Design review: a minibinder against a Pseudomonas SMI1/KNR4 family protein

Target sequence: MLENSINAKIPSEFLLFIQEYNMNNFTLGPISFGTNEDYVEQLIEINTDNDFSRWWTEKSRPTNTIAIATSDPYTILLNTENGKIFAITSESKMSDYKAIACNFEMFARGVGTIFLKQGTPSEVISAVHAESGEFWQELLS

Starting binder sequence: SFFYGWIIMIALAKYNSGNPEENPDEFLEFAKKLINSKEMRERLSPEEREEILKAVEKRAEELKKEYEKKKQ

Backbone model:
Amino acid sequence: MLENSINAKIPSEFLLFIQEYNMNNFTLGPISFGTNEDYVEQLIEINTDNDFSRWWTEKSRPTNTIAIATSDPYTILLNTENGKIFAITSESKMSDYKAIACNFEMFARGVGTIFLKQGTPSEVISAVHAESGEFWQELLS
Amino acid sequence: SFFYGWIIMIALAKYNSGNPEENPDEFLEFAKKLINSKEMRERLSPEEREEILKAVEKRAEELKKEYEKKKQ
């Protein structure tokens, strides 16, 4: 149902997580997943809405991605082909598009670790296999 | 540790704790519930469970203090 509504295949790791667990009204530290009582409906709305053209300099959602969370000013994207996690702002360009984590589990582990204050930015960047450290460094500044 | 971050993410998502910064006592309760579960007792040593419990308790206390400061 979700995949048909968004017209995208979703990495099974993430799909199984949101089917098993409740992400409604769910914020952990600076990361906001669900902002209302229906996270799945929120995912459908965000990923089928033309709002990307209003806030994203490239005017359309990056190919093979879905938005799964926010961390103002970032929108958190999941790449549906390779499972990598990205963070973009309204001024991001595709040439600046570098993974912040190698998959959803590593992203989630990183967020939880930062929330618990159990690691430095450099430790988290390494552990999640980030291709750029800027996101994690800004999250902790 | 990095694994402890995963445990906390699961605990919050599993028990629908919402925003731990606004509900530090609920965060602590749900984290303890998961850490003391049969699944976690089978996956973690007593020493590892004690370490994550200490980290969770410390974090919850910090959140309570931060919340009290915002009320001033």
């Amino acid at each position: 149902m979700l995949e048909n509504s968004i017209n995208a295949k979703i990495p099974s790791e993430f799909l199984l997580f949101i089917q098993e667990y409740n992400m409604n009204n769910f914020t952990l530290g600076p990361i906001s997943f669900g902002t209302n009582e229906d996270y799945v409906e929120q995912l459908i709305e965000i990923n089928t809405d033309n709002d990307f053209s209003r806030w994203w300099t490239e005017k359309s959602r990056p190919t093979n991605t879905i938005a799964i969370a926010t961390s103002d000013p970032y929108t958190i994207l999941l790449n549906t082909e390779n499972g990598k996690i990205f963070a973009i702002t309204s001024e991001s360009k595709m040439s600046d598009y570098k993974a912040i984590a190698c998959n959803f589990e590593m992203f989630a582990r990183g967020v939880g670790t930062i929330f618990l204050k159990q690691g430095t930015p450099s430790e988290v960047i390494s552990a999640v296999h980030a291709e750029s450290g800027e996101f994690w460094q800004e999250l902790l500044s | 540790s990095f694994f402890y971050g995963w445990i906390i993410m699961i605990a919050l998502a599993k028990y629908n704790s919402g925003n731990p910064e606004e509900n530090p006592d609920e965060f602590l309760e749900f984290a303890k519930k998961l850490i003391n579960s049969k699944e976690m007792r089978e996956r973690l040593s007593p020493e590892e469970r004690e370490e994550i419990l200490k980290a969770v308790e410390k974090r919850a206390e910090e959140l309570k203090k931060e919340y009290e400061k915002k009320k001033q």

All structures and binding changes here come from computer predictions, and none is measured.

(1) Trp6Glu replaces a tryptophan in the binder's first helix that lies against target Phe17, Glu105, Ala108 and Arg109. Following this edit, the binder is predicted to bind about as strongly as before, and the starting design remains the running best. Glu6 forms a salt bridge with target Arg109 but also sits near the like charge of Glu105, so attraction and repulsion may roughly cancel.

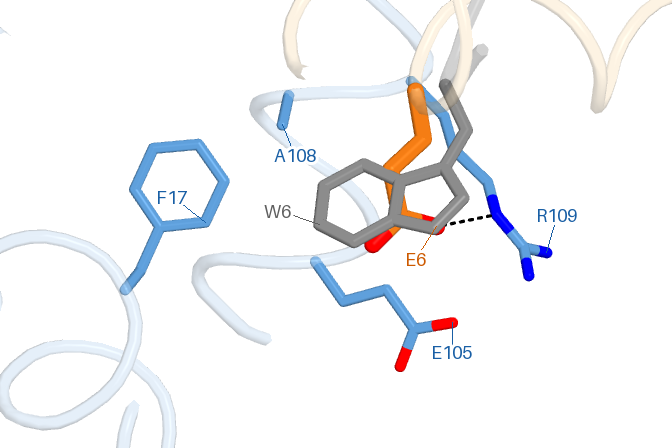
Trp6Glu with target Phe17, Glu105, Ala108 and Arg109, showing the old side chain in gray, the new one in orange and target residues in blue. Each close-up shows one of several predicted models, with close polar atoms joined by dashes; the text follows the consensus of the predictions, so the two can differ.

(2) Phe2Arg changes a residue in the binder's N-terminal loop that touches target Met106, Arg109, Gly110, Ala127 and Val128. The predicted outcome is essentially no change in affinity, and the edit is set aside. Arg2 makes no stable target contact, and binder Trp6 loses much of its packing. Binder Phe3, however, now meets target Arg109, Thr113 and Ala127, which may compensate.

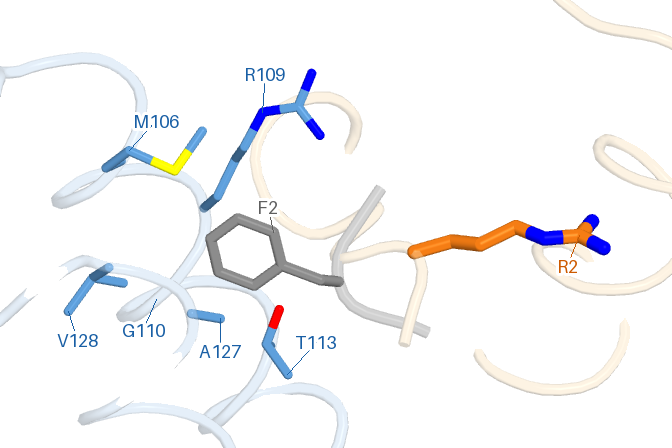
Phe2Arg with target Met106, Arg109, Gly110, Thr113, Ala127 and Val128.

(3) Trp6Lys puts a positive charge in place of the ring that meets target Phe17, Glu105, Ala108 and Arg109. The edit seems not to matter for predicted binding, so Trp6 stays. Lys6 forms a salt bridge with target Glu105 and still touches Arg109. Since either charge can stand in for tryptophan, the large ring is probably not essential here.

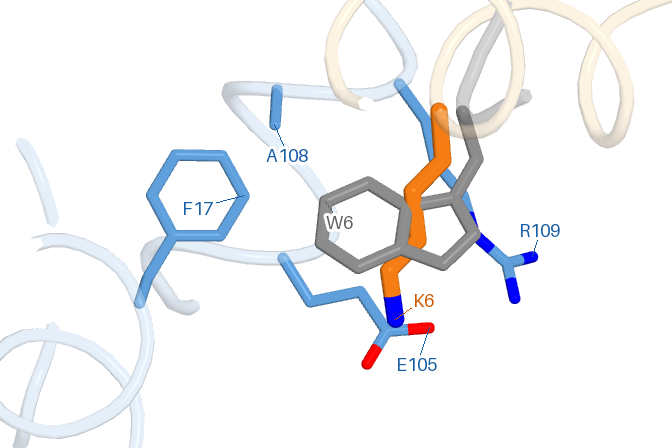
Trp6Lys with target Phe17, Glu105, Ala108 and Arg109.

(4) Leu12Val shortens a first-helix side chain that rests on target Phe26 and Leu28. Incorporating it is not expected to alter affinity appreciably, and Leu12 is retained. Val12 keeps the contact with target Phe26 but no longer reaches Leu28. Binder Met9 now touches that leucine, perhaps making up for the shorter side chain.

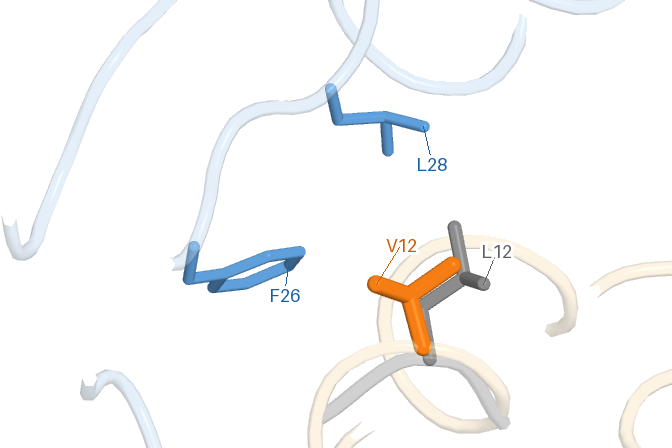
Leu12Val with target Phe26 and Leu28.

(5) Met9Phe exchanges a flexible first-helix side chain, seated among target Phe17, Phe26, Phe33 and Ala108, for an aromatic ring. Against the target, this form is predicted to perform on a par with the running best, and it is not adopted. Phe9 keeps those partners and adds target Leu28 and Phe104. The contacts do not explain why the wider hydrophobic packing brings no gain.

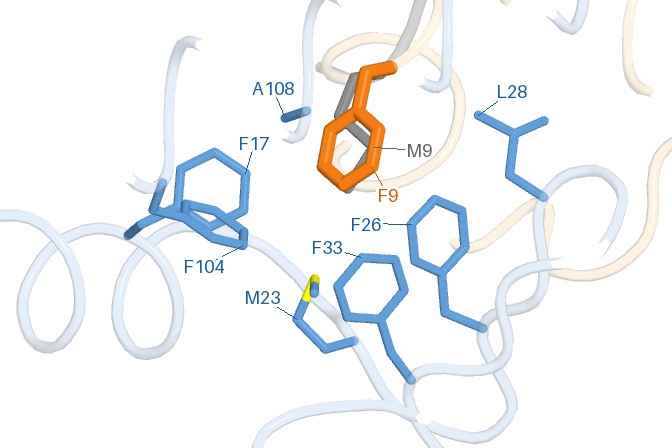
Met9Phe among target Phe17, Phe26, Leu28, Phe33, Phe104 and Ala108.

(6) Asn19Ser alters a binder loop residue that only grazes target Asn25 and Thr27. Following the edit, modelled binding is about as strong as before, and the running best stands. Ser19 brushes target Thr27, while the backbone hydrogen bond between binder Gly18 and that threonine disappears. A swap between small polar residues at the fringe of the interface appears to be tolerated.

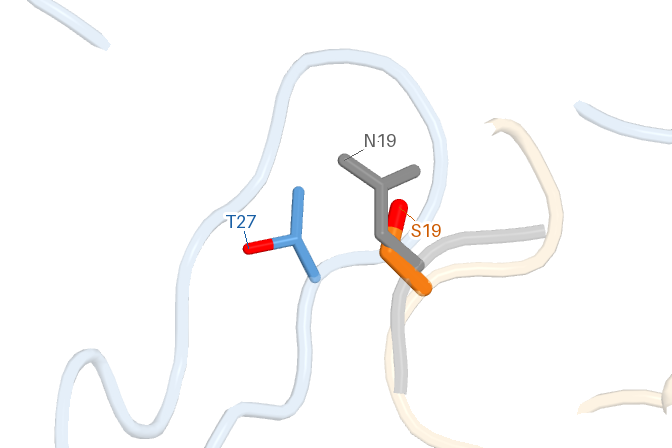
Asn19Ser with target Thr27.

(7) Ile10Leu+Ala55Ile combines an edit in the first helix, where Ile10 touches target Tyr21, with one in the fourth, where Ala55 touches target Gln118. The predicted outcome is a gain of affinity, and both edits enter the running best. Leu10 still meets target Tyr21, while Ile55 reaches target Leu116 as well as Gln118. The added hydrophobic contact is a plausible cause, but this variant cannot separate the two edits.

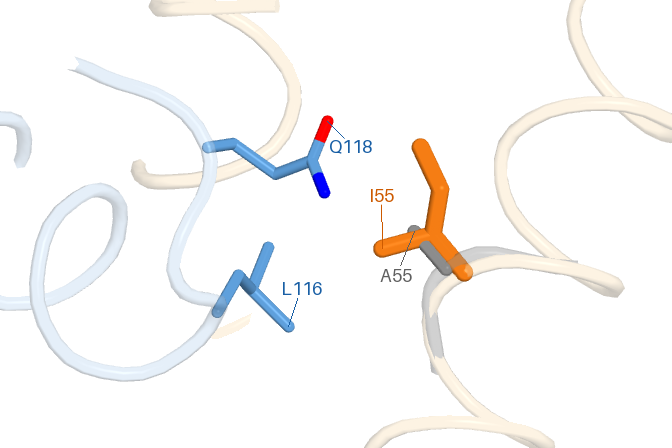
Ala55Ile with target Leu116 and Gln118.

(8) Ile55His places a polar ring where the new isoleucine lies against target Leu116 and Gln118. The edit seems to hurt predicted binding severely, and Ile55 stays. His55 touches and hydrogen bonds to target Gln118 but loses Leu116. A hydrogen bond that must compete with water is probably poor payment for the lost nonpolar packing.

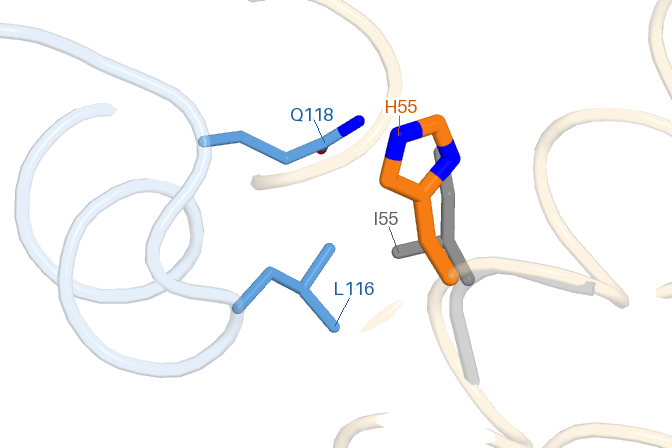
Ile55His with target Leu116 and Gln118.

(9) Ile55Ser replaces the same isoleucine, in contact with target Leu116 and Gln118, with a small hydroxyl side chain. Incorporating it is expected to reduce affinity, so it is dropped. Ser55 also hydrogen bonds to target Gln118 without reaching Leu116. Polar residues of quite different sizes thus both fall short, which suggests that hydrophobic contact with that leucine is what matters here.

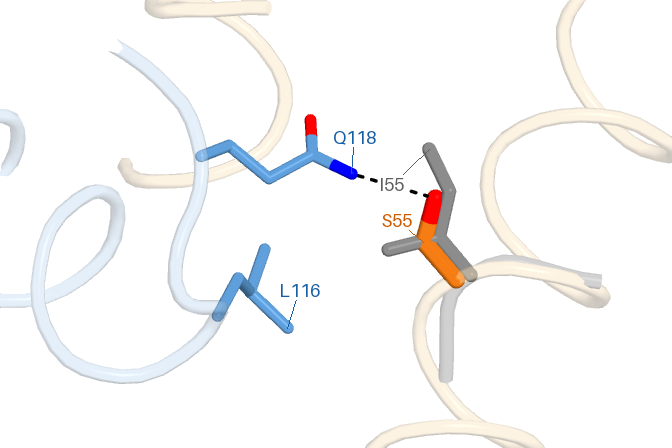
Ile55Ser with target Leu116 and Gln118.

(10) Met9Phe returns, now on the design carrying Leu10 and Ile55, where the methionine still meets target Phe17, Phe26, Phe33 and Ala108. Against the target, this form is predicted to perform better than the running best and takes its place. Phe9 again adds target Leu28 and Phe104, and plausibly fills the aromatic pocket more completely. Its partners are the same as in variant 5, however, so they do not explain why the benefit appears only in this background.

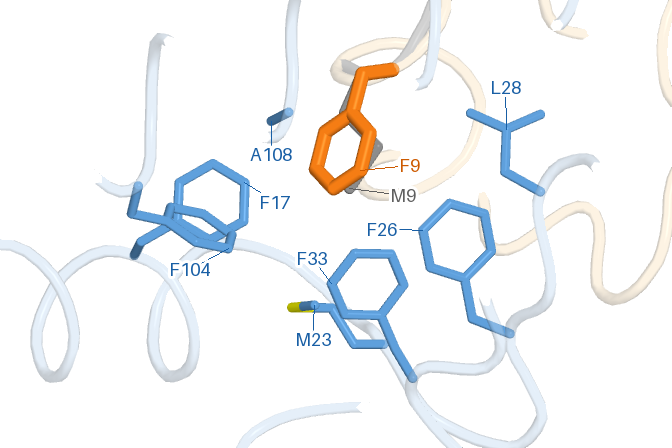
Met9Phe with target Phe17, Met23, Phe26, Leu28, Phe33, Phe104 and Ala108.

(11) Leu12Tyr brings a bulky ring to the first-helix position that contacts target Phe26 and Leu28. Following this edit, the binder is predicted to bind more weakly, and Leu12 is kept. Tyr12 touches only target Phe26, and binder Gly18 loses its backbone hydrogen bond to target Thr27. Earlier variants give up the leucine contact or that bond without penalty, so a poor fit for the larger, more polar side chain may be the cause.

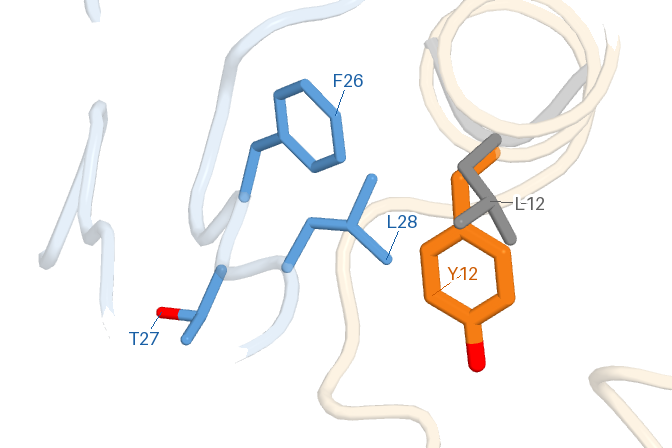
Leu12Tyr with target Phe26, Thr27 and Leu28.

(12) Gly5Asp adds a charged side chain where the first helix passes close to target Ala108, Arg109, Gly112, Thr113 and Leu116 with only faint contact. The edit seems to hurt computed binding and is not carried forward. Asp5 presses against target Gly112, Thr113 and Leu116 and hydrogen bonds to Thr113. Elsewhere, binder Phe2 loses target Val128, and binder Glu62 loses its salt bridge with target Lys117. Crowding a carboxylate into this narrow space likely costs more than the hydrogen bond returns.

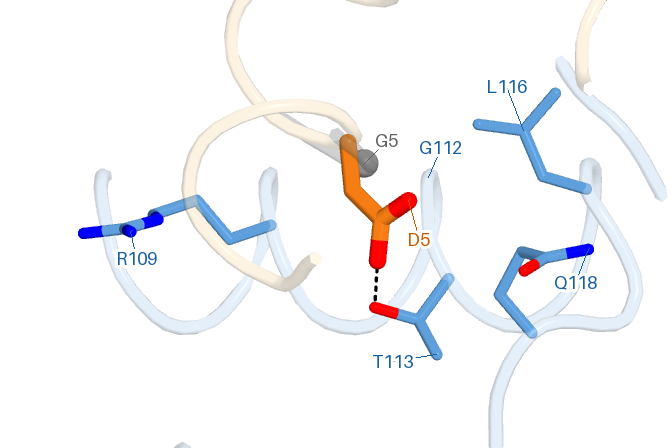
Gly5Asp with target Arg109, Gly112, Thr113, Leu116 and Gln118.

(13) Arg59Pro replaces a fourth-helix arginine that hydrogen bonds to the backbone of target Phe115 and lies along Phe115, Leu116 and the similarly charged Lys117. Incorporating it is expected to reduce affinity sharply, and Arg59 remains. Pro59 only skims target Leu116, and the hydrogen bonds from binder Asn16 and Gly18 to target Asn22 and Thr27 also vanish. Proline lacks both arginine's reach and the amide hydrogen a helix uses, so lost contacts and helix distortion may each contribute.

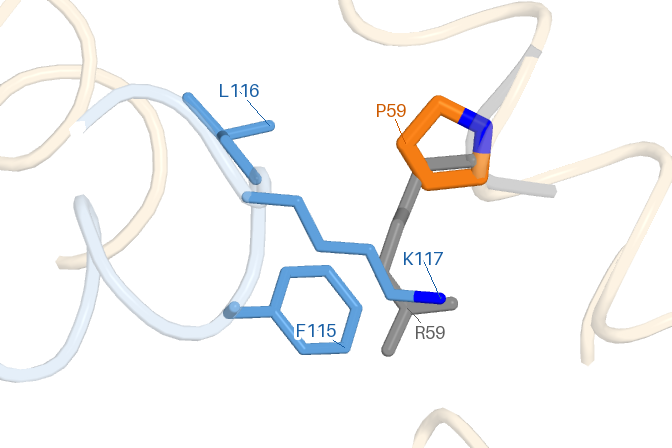
Arg59Pro with target Phe115, Leu116 and Lys117.

(14) Ala13Gln lengthens a first-helix residue that nestles against target Tyr21 and Phe26 and shares a backbone hydrogen bond with target Asn22. Against the target, this form is predicted to perform worse than the running best, which keeps Ala13. Gln13 adds contacts with target Phe17 and Met23, but the backbone bond is gone. A long polar side chain in these largely hydrophobic surroundings probably disturbs the close approach that alanine allows.

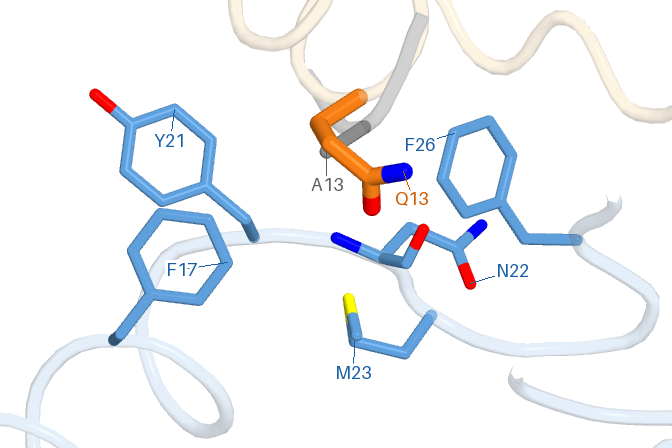
Ala13Gln with target Phe17, Tyr21, Asn22, Met23 and Phe26.

(15) Phe2Trp+Pro20Tyr enlarges two binder loop residues: Phe2 touches target Met106, Arg109, Gly110, Ala127 and Val128, and Pro20 rests on target Phe115. The predicted outcome is a loss of affinity, and neither edit is kept. Trp2 retains the old partners and adds target Thr113, while Tyr20 leaves target Phe115 for Phe26. Binder Asn16 and Gly18 lose their hydrogen bonds to target Asn22 and Thr27. Rearrangement of that loop may be responsible, though neither edit can be blamed alone.

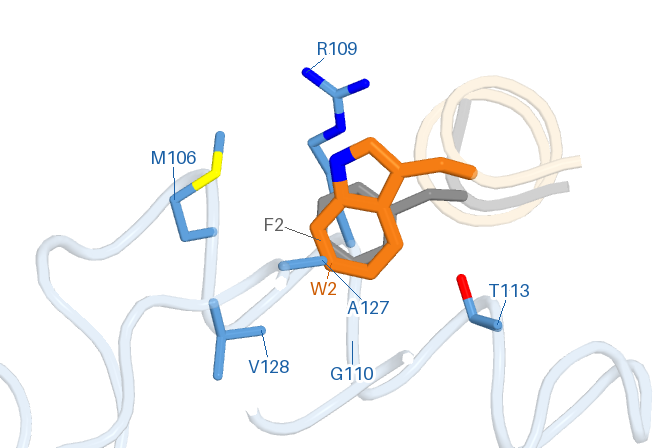
Phe2Trp with target Met106, Arg109, Gly110, Thr113, Ala127 and Val128.

(16) Pro20Val swaps the loop proline beside target Phe115 for a branched residue of similar size. Following the edit, the binder is expected to bind about as strongly as before, and Pro20 stays. Val20 preserves the contact with target Phe115, suggesting that a compact nonpolar side chain is enough and proline's rigid ring is not required.

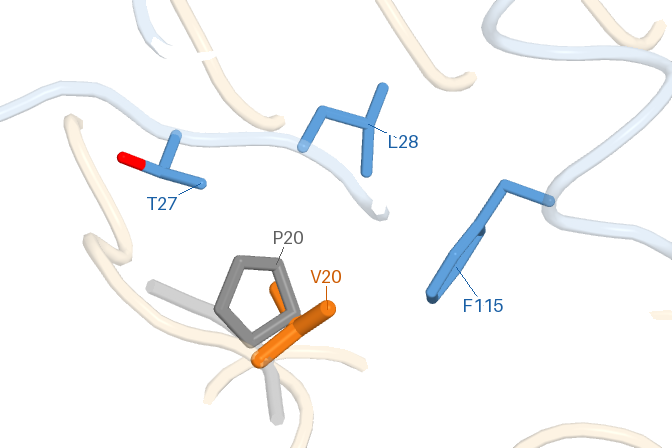
Pro20Val with target Thr27, Leu28 and Phe115.

(17) Phe2Leu substitutes a smaller aliphatic side chain for the ring lying across target Met106, Arg109, Gly110, Ala127 and Val128. The edit seems to help predicted binding and joins the running best. Leu2 contacts target Arg109, Thr113 and Ala127, and the backbone of binder Ser1 gains a hydrogen bond to target Arg109. The salt bridge between binder Glu62 and target Lys117 is lost. Leucine may let the N-terminus settle more comfortably while still providing the hydrophobic contact that arginine does not.

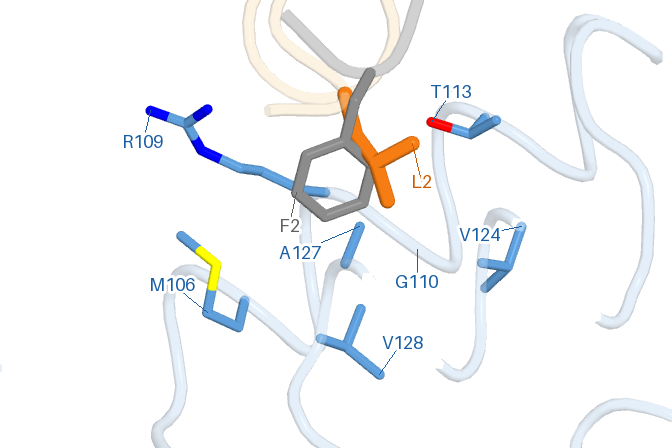
Phe2Leu with target Met106, Arg109, Gly110, Thr113, Val124, Ala127 and Val128.

(18) Lys71Gln removes a charge near the end of the fourth helix, where the lysine has no lasting contact with the target. Incorporating it is predicted to leave affinity about the same, and Lys71 is retained. Gln71 also stays clear of the target, which likely accounts for the lack of effect.

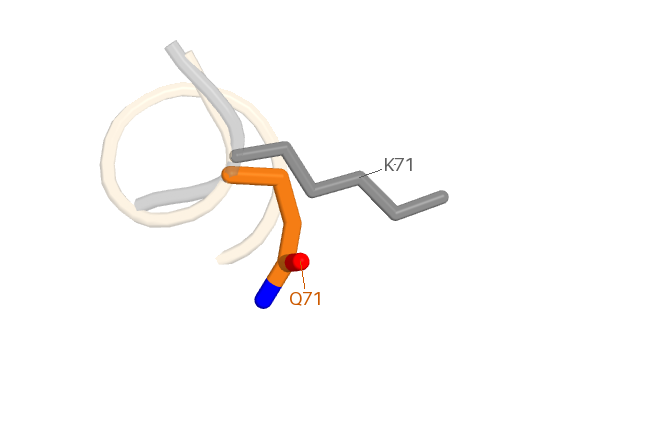
Lys71Gln, with no target residue near enough to be drawn.

The best design overall is variant 17, which carries Phe2Leu+Met9Phe+Ile10Leu+Ala55Ile. It is predicted to bind far better than the starting design, and its interface is modelled with confidence.

Final binder sequence: SLFYGWIIFLALAKYNSGNPEENPDEFLEFAKKLINSKEMRERLSPEEREEILKIVEKRAEELKKEYEKKKQ

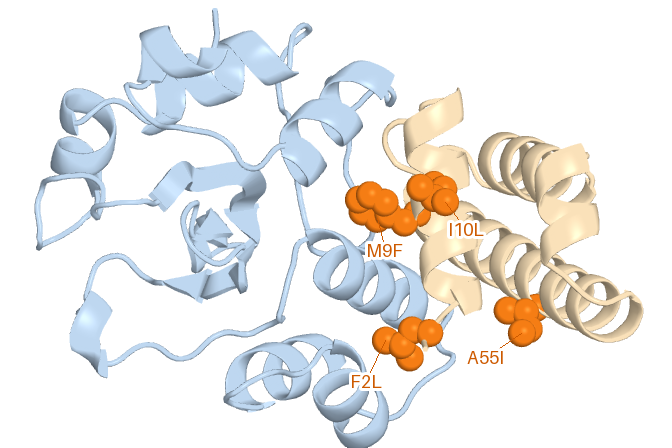
The whole final complex, with the target in pale blue, the binder in pale orange and the side chains that differ from the start as orange spheres.

Against this target, the predictions favor hydrophobic side chains of well-matched size on two patches. The binder's first helix covers the aromatic patch around target Phe17, Tyr21, Phe26 and Phe33. Here they favor phenylalanine at binder position 9, at least alongside Leu10 and Ile55, with an aliphatic residue at 12 and little bulk at 5 and 13. On the other patch, target Phe115 and Leu116, they favor isoleucine at binder position 55 and arginine at 59, with binder Ile8, Phe27, Leu63 and a compact nonpolar residue at 20 completing the contact. Leucine is the best of the residues tried at binder position 2, while position 6 accepts either charge, and positions 19 and 71 tolerate the polar swaps tested.

The predictions disfavor polar residues at binder position 55, proline at 59, aspartate at 5, tyrosine at 12 and glutamine at 13, as well as tryptophan at 2 paired with tyrosine at 20. New hydrogen bonds or extra contacts do not by themselves improve modelled binding, especially when they displace nonpolar packing or put a polar group where the two chains fit closely.